Q: The target is a site-specific DNA-methyltransferase (adenine-specific) from Enterococcus faecium: MGAELNQKLFSAADNLRSKMDASEYKNYLLGLIFYKYLSDRLLEQVVLLADESLEEYDTVSKQTMLYRELLSDEESKEDLIATIVDILGYAISPEYLFNVLADQAKQATFQLNDLNKAFLASHIYGKILSVKFE

The starting design is a 75-residue minibinder: SMSFEEFKEFLKSRKGGDLRVEDVEESDDELKFTVVFEDPDGEEESVDLDISNPASIFKAAEKLYEFFDEILLNR

Folding the sequences together gives this model.
């Protein structure tokens, strides 16, 4: 029931340099828009869980820095991730956040296979299986 | 939490909200095209993609997301 989005996203990443038509890339783009939605929602939740203000942390870059800082505390990071998954049904590690991948793409350090790794990490990381990608 | 299918249905429920592909230009090592989203009022947003440049894919997603985020936030 979540396989259609995963199938489309993994297909594009697994099939590097194979010829995909524009209609297939349209569906890939739609999945990527949804991924941005999930990524940005996670960052907002992180700010709230840290008892911080979204007015002060008003960019995804600042929110990402806070997330990395909170995860650097080995004693509390597992509880943070479990809490995020309990609230949202998924978690995304910082290296796979949409804004991080977008920055890598701008710097020509990103390959399409890196999206497959990001989606696998999101699927495996925490309780992502409770999120239905249909 | 919203599934991808629920996300697609949410966009469609805004009447006319779907994506279409236009202006396909393809050669051996290039695929360029335009993705158009038409909102319920008949206004169109479009993005140009060049699959040889991964940055264009993310830029297109950001542009269309800003349009969709306005819709999502008003819910």
């Amino acid at each position: 029931m979540g396989a259609e989005l995963n199938q489309k996203l993994f297909s594009a990443a697994d099939n590097l340099r194979s010829k995909m038509d524009a209609s297939e890339y349209k569906n890939y783009l739609l999945g990527l828009i949804f991924y941005k939605y999930l990524s940005d929602r996670l960052l907002e939740q992180v700010v709230l869980l840290a008892d911080e203000s979204l007015e002060e942390y008003d960019t995804v870059s600042k929110q990402t820095m806070l997330y990395r800082e909170l995860l650097s505390d080995e004693e509390s990071k597992e509880d943070l991730i479990a809490t995020i998954v309990d609230i949202l049904g998924y978690a995304i590690s910082p290296e796979y956040l949409f804004n991080v991948l977008a920055d890598q793409a701008k710097q020509a350090t990103f390959q399409l296979n890196d999206l497959n790794k990001a989606f696998l990490a999101s699927h495996i990381y925490g309780k992502i299986l409770s999120v239905k990608f249909e | 939490s919203m599934s991808f299918e629920e996300f697609k249905e949410f966009l469609k429920s805004r009447k006319g909200g779907d994506l279409r592909v236009e202006d396909v230009e393809e050669s051996d090592d290039e695929l360029k095209f335009t993705v158009v989203f038409e909102d319920p009022d008949g206004e169109e947003e479009s993005v140009d993609l060049d699959i040889s440049n991964p940055a264009s894919i993310f830029k297109a997603a950001e542009k269309l997301y800003e349009f969709f985020d306005e819709i999502l936030l008003n819910r």

How does it sit?

A: Its second helix lies along target L29, I33 and Y37, with binder F58 against target F98, L101 and F110. Its first helix meets target F34, and its strands cover target A22, Y25 and K26. All structures and binding outcomes here are computed predictions, not experimental measurements.

Q: With that as the baseline, what does L49->A/Y65->Q do to the binder?

A: L49 touches target L29, and Y65 lies against target I33, K36 and Y37. Predicted affinity falls. No reliable pose emerges, perhaps because both replacements remove nonpolar surface.

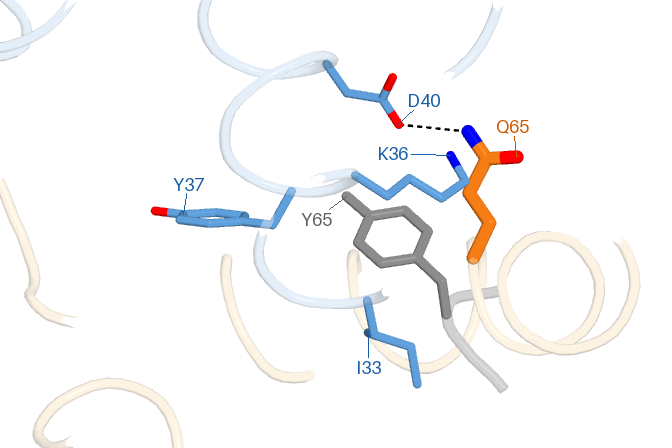
Y65->Q near target I33, K36 and Y37, with the old side chain gray, the new one orange and target residues blue. Throughout, dashed lines are the polar contacts of just the one model drawn; some don't hold up in repeat predictions, and the text doesn't count them.

Q: What about F4->L/V47->L?

A: F4, in the first helix, contacts target L5, L30, G31 and F34; strand residue V47 grazes target L29. The mutant scores below the baseline. Its placement is uncertain, but leucine may cover less than the ring does.

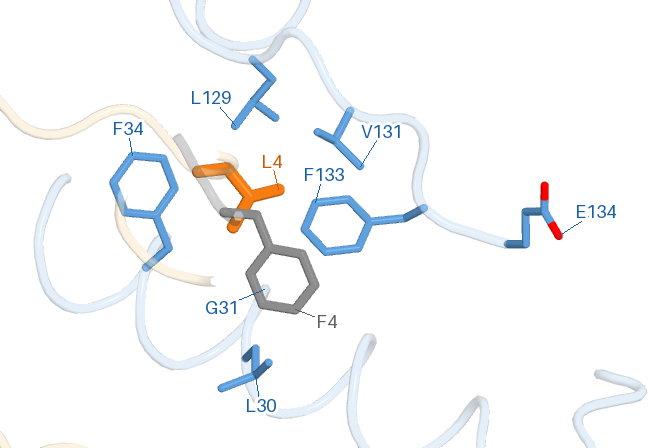
F4->L beside target L30, G31 and F34.

Q: And E62->I/Y65->P, in the second helix?

A: E62 rests on target F98, and Y65 on target I33, K36 and Y37. The pair is predicted to be damaging. There is no dependable pose, though proline plausibly disrupts the helix.

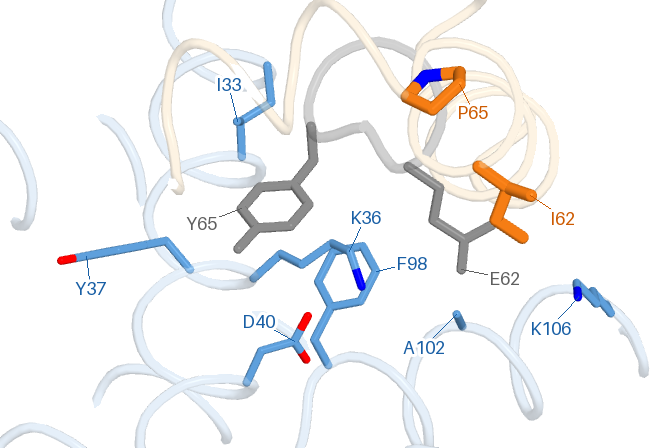
E62->I/Y65->P overlaid on the baseline pose, near target K36, Y37 and F98.

Q: How does V35->L/I57->F fare?

A: Strand residue V35 touches target L29, while I57 only brushes target L29, L32 and L112. The pair is predicted to be tolerated, and the baseline stays. L35 adds target K26 and F57 meets target Y25, but binder L49 loses target L29, so gains and losses may cancel.

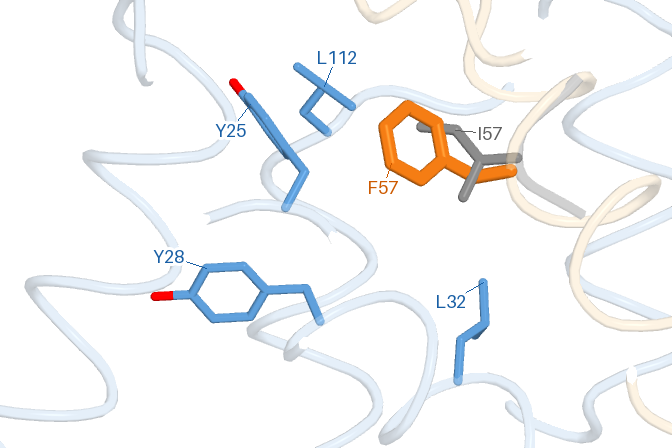
I57->F among target Y25, Y28, L32 and L112.

Q: What about F7->M/V35->L?

A: F7 lies against target F34, and V35 against target L29. Predicted affinity falls, and the pose is unresolved. Since V35->L is tolerated alongside I57->F, suspicion leans toward the flexible methionine.

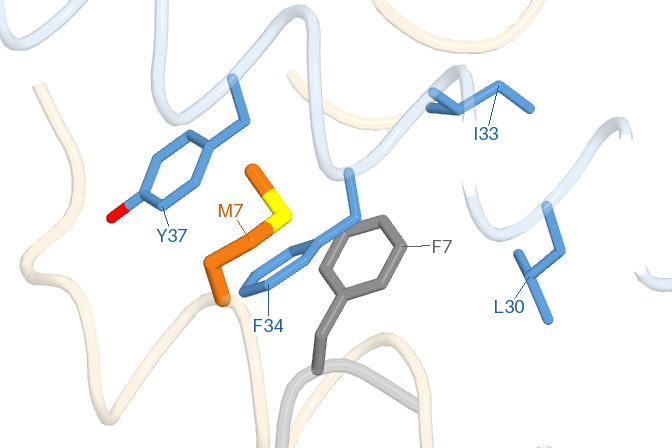
F7->M overlaid on the baseline pose, near target L30, I33 and F34.

Q: And K8->E/L11->F, in the first helix?

A: Binder K8 sits near the target's own K8, and L11 hardly reaches target L30. Predicted affinity rises, making this the baseline. F11 rests on target L30, E8 has no lasting partner, and binder M2 gains a backbone hydrogen bond to target Y37. Relieved charge repulsion and fuller packing may both contribute, although binder F4 loses target L30 and G31.

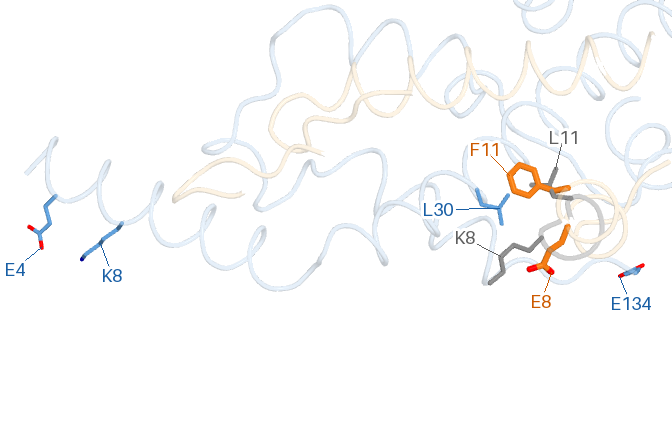
K8->E/L11->F with target E4, K8 and L30.

Q: What does F7->I/A61->L do?

A: F7 now contacts target L30, I33 and F34, while A61 faces target L32 and F98. Predicted affinity falls sharply. No pose is trustworthy; leucine may crowd a space sized for alanine, or branched isoleucine may suit the helix poorly.

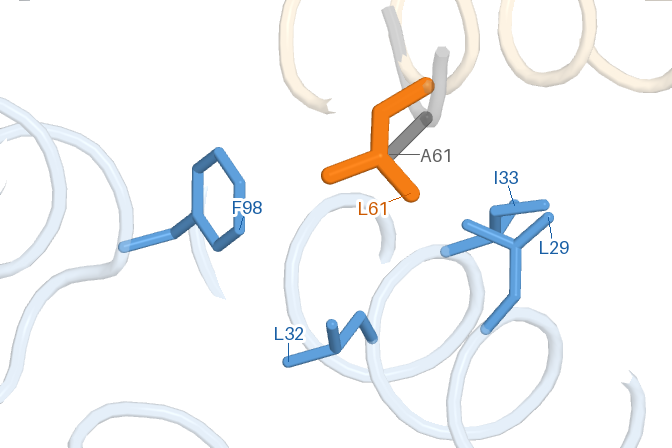
A61->L amid target L29, L32, I33 and F98.

Q: How about S1->W/F33->W?

A: Terminal S1 skims target Y37 and R41, and strand residue F33 covers target A22 and Y25. The mutant scores far below the baseline. Tryptophan may be too bulky, but without a settled pose that remains a guess.

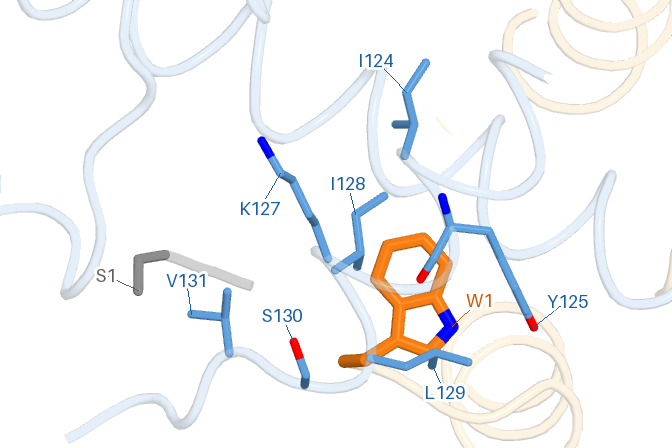
S1->W overlaid on the baseline pose, near target Y125, I128 and L129.

Q: And F4->L/L31->F?

A: F4 touches target F34, and strand residue L31 meets target D21 and Y25. This is predicted to be severely damaging, with no clear placement. Both mutants carrying F4->L lose ground, suggesting that the ring matters, though neither isolates it.

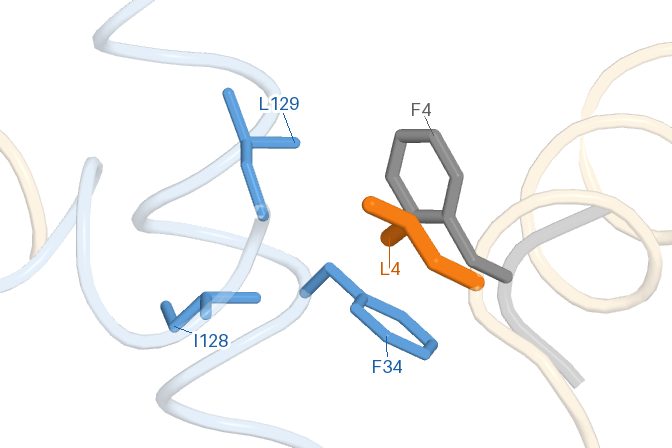
F4->L overlaid on the baseline pose, beside target F34, I128 and L129.

Q: What happens with F33->E/L64->I?

A: F33 covers target A22 and Y25; L64, in the second helix, touches target L29 and I33. Predicted affinity is essentially unchanged, and the baseline stays. The pose shifts, with E33 keeping target Y25 and I64 keeping target I33. The thinner contacts do not explain this tolerance.

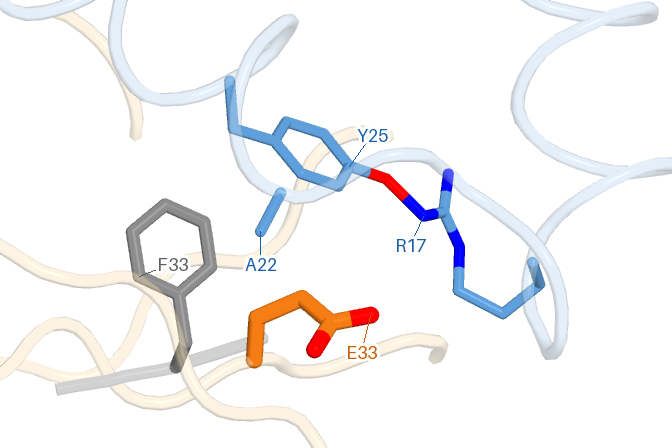
F33->E near target R17, A22 and Y25.

Q: What about M2->P/E43->N/I51->T/K59->D?

A: Loop residues M2 and I51 touch target Y37 and Y25 respectively, while E43 and K59 have no steady partners. The mutant scores above the baseline and replaces it. P2 and T51 keep that packing, though the backbone hydrogen bond goes, and D59 forms a salt bridge with target K106. That charge pairing could help, but its share cannot be separated.

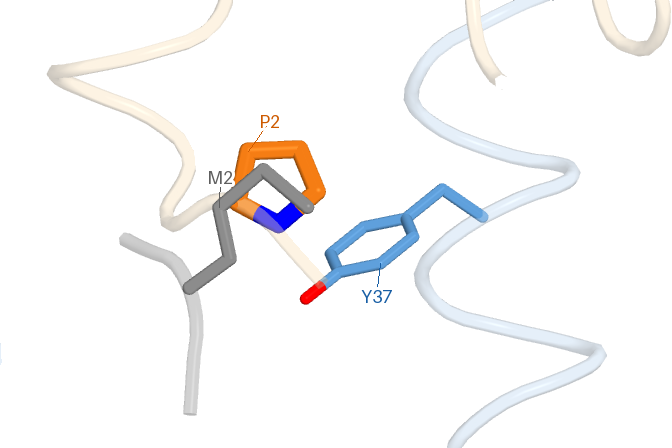
M2->P beside target Y37.

Q: And V21->M/T51->I?

A: V21, in the first strand, sits against target A22 and K26, and T51 against target Y25. Predicted affinity falls steeply, leaving no reliable pose. Earlier baselines accommodate I51, so methionine's extra length is the likelier cause.

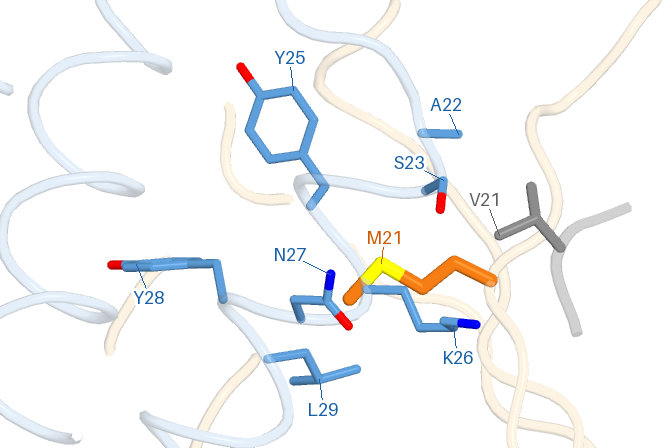
V21->M overlaid on the baseline pose, near target A22, Y25 and K26.

Q: How does V21->I/F58->Y compare?

A: V21 touches target A22 and K26, and F58 nestles among target F98, L101, A102, A105 and L115. It scores below the baseline. In a shifted pose, I21 meets target K26 and L30, while Y58 moves to target N6. The largely nonpolar pocket may disfavor tyrosine's hydroxyl.

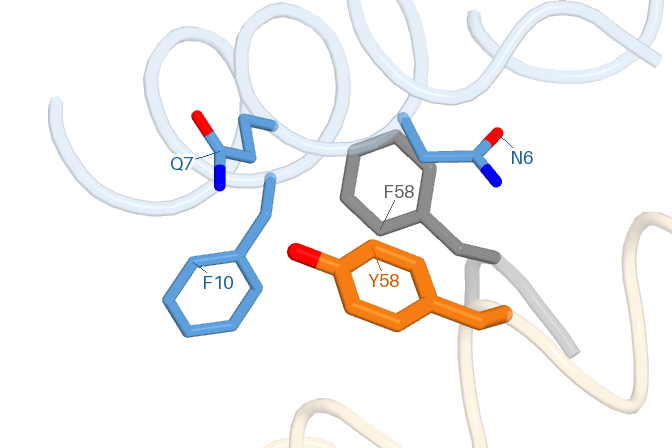
F58->Y near target N6, Q7 and F10, with the old binder overlaid on the new pose.

Q: What about F7->L/K12->F, in the first helix?

A: F7 contacts target I33 and F34; K12 has no consistent contact. The pair is predicted to be advantageous and becomes the baseline. L7 meets target L30 and F34, and binder F11 gains target I33, while F12 finds no steady partner. Leucine may let the helix settle more snugly.

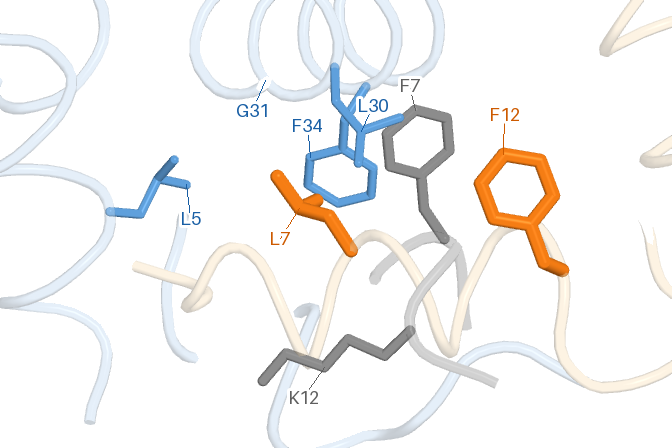
F7->L/K12->F near target L5, L30 and F34, with the old binder overlaid on the new pose.

Q: And F10->V/V35->L?

A: F10, also in the first helix, lies on target F34 and Y37, and V35 on target L29. The mutant scores far below the baseline. Its pose is undetermined, but valine probably cannot replace the aromatic packing, and it favors helices less.

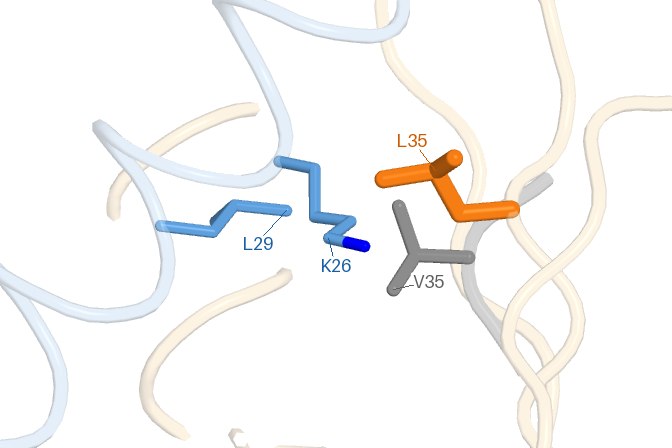
V35->L beside target K26 and L29.

Q: What does L7->M/F33->L/I57->M/A61->G do?

A: L7 touches target L30 and F34, and F33 target A22 and Y25. I57 now meets target Y28, L29 and L32, and A61 target L32, I33 and F98. Predicted affinity falls a long way, with no credible pose. Glycine may loosen the helix, although any of these replacements could contribute.

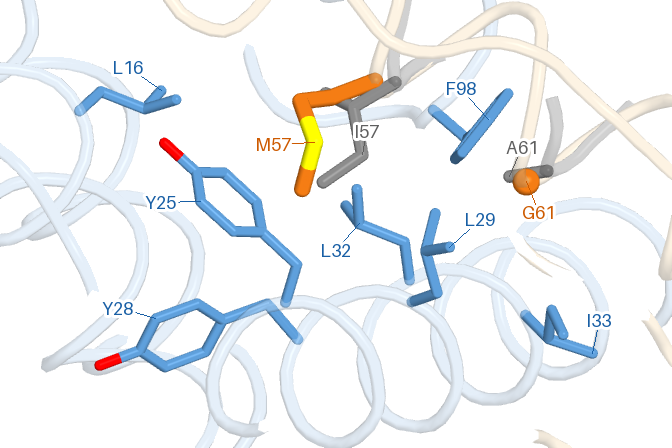
I57->M/A61->G among target Y28, L29, L32 and F98.

Q: How about D28->E/F68->A?

A: Loop residue D28 has no regular partner, while F68, in the second helix, presses on target L30 and I33. Predicted affinity rises, and both replacements join the baseline. E28 just grazes target K19, and A68 makes no lasting contact. These contacts do not explain the gain; removing the ring might give neighboring side chains room.

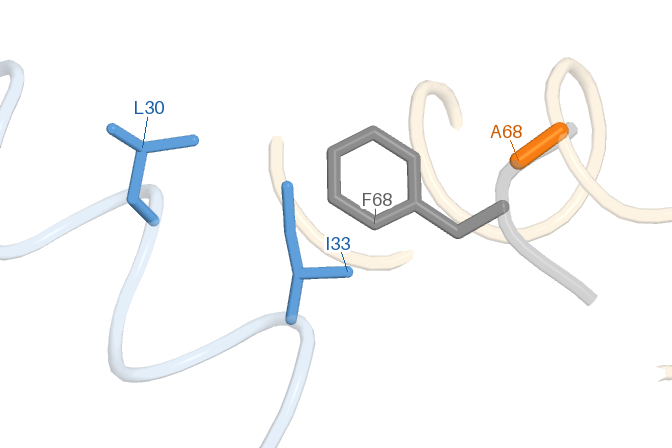
F68->A near target L30 and I33.

Q: And I57->E/F58->Y?

A: I57 lies on target Y28, L29 and L32, and F58 fills the pocket around target F98 and F110. The pair is predicted to be severely damaging. In a different pose, E57 touches target F10 and hydrogen-bonds to target Y25 but approaches like-charged target D14, while Y58 meets target Q7. Burying a charge and a hydroxyl at the original site is probably costly.

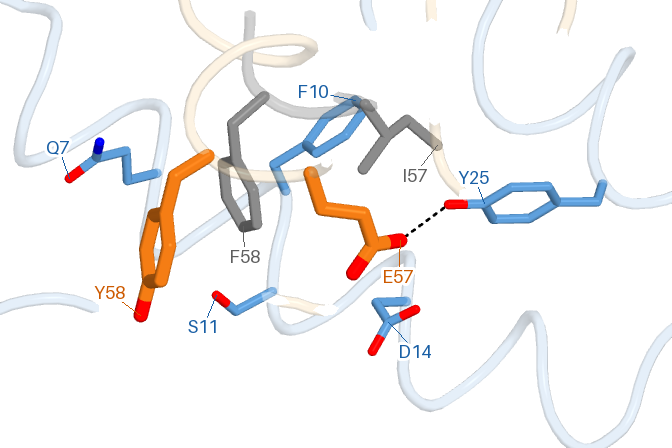
I57->E/F58->Y near target Q7, F10, D14 and Y25, with the old binder overlaid on the new pose.

Q: Which design is best overall?

A: The baseline carrying M2->P/F7->L/K8->E/L11->F/K12->F/D28->E/E43->N/I51->T/K59->D/F68->A, whose predicted affinity is far above the start's: SPSFEELEEFFFSRKGGDLRVEDVEESEDELKFTVVFEDPDGNEESVDLDTSNPASIFDAAEKLYEFADEILLNR

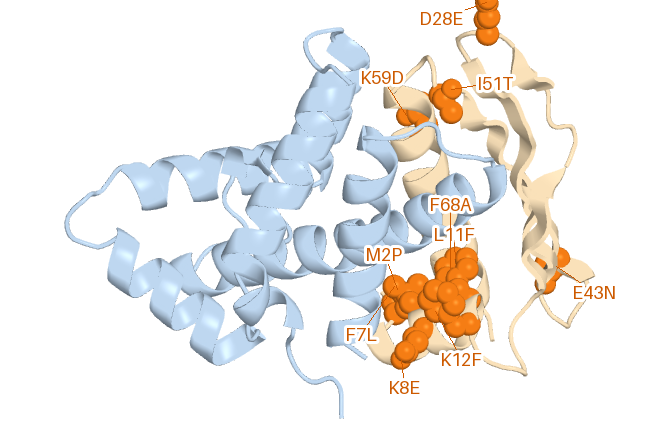
The final complex, with the target pale blue, the binder pale orange and side chains that differ from the start as orange spheres.

Q: What does this target want from a binder?

A: The predictions favor closely fitted nonpolar packing. In the confidently modelled final interface, the second helix places F58 in the pocket around target F98, with I57, small A60 and A61, and L64 along target L29, L32 and I33. Binder Y65 lies on target Y37 and hydrogen-bonds to target R41.

The first helix covers target L30, I33, F34 and Y37 with F4, L7, F11 and now F12. From the strands, compact V21, with L31 and F33, covers the patch around target A22. Acidic residues at binder positions 8 and 59 accompany predicted gains, although the salt bridge is absent from the final interface.

The predictions lean against tyrosine at binder position 58, charge at 57, leucine or glycine at 61, larger residues at 21, methionine or isoleucine at 7, and losing the rings at 4, 10 or 65. Each is an inference from replacements made in combination.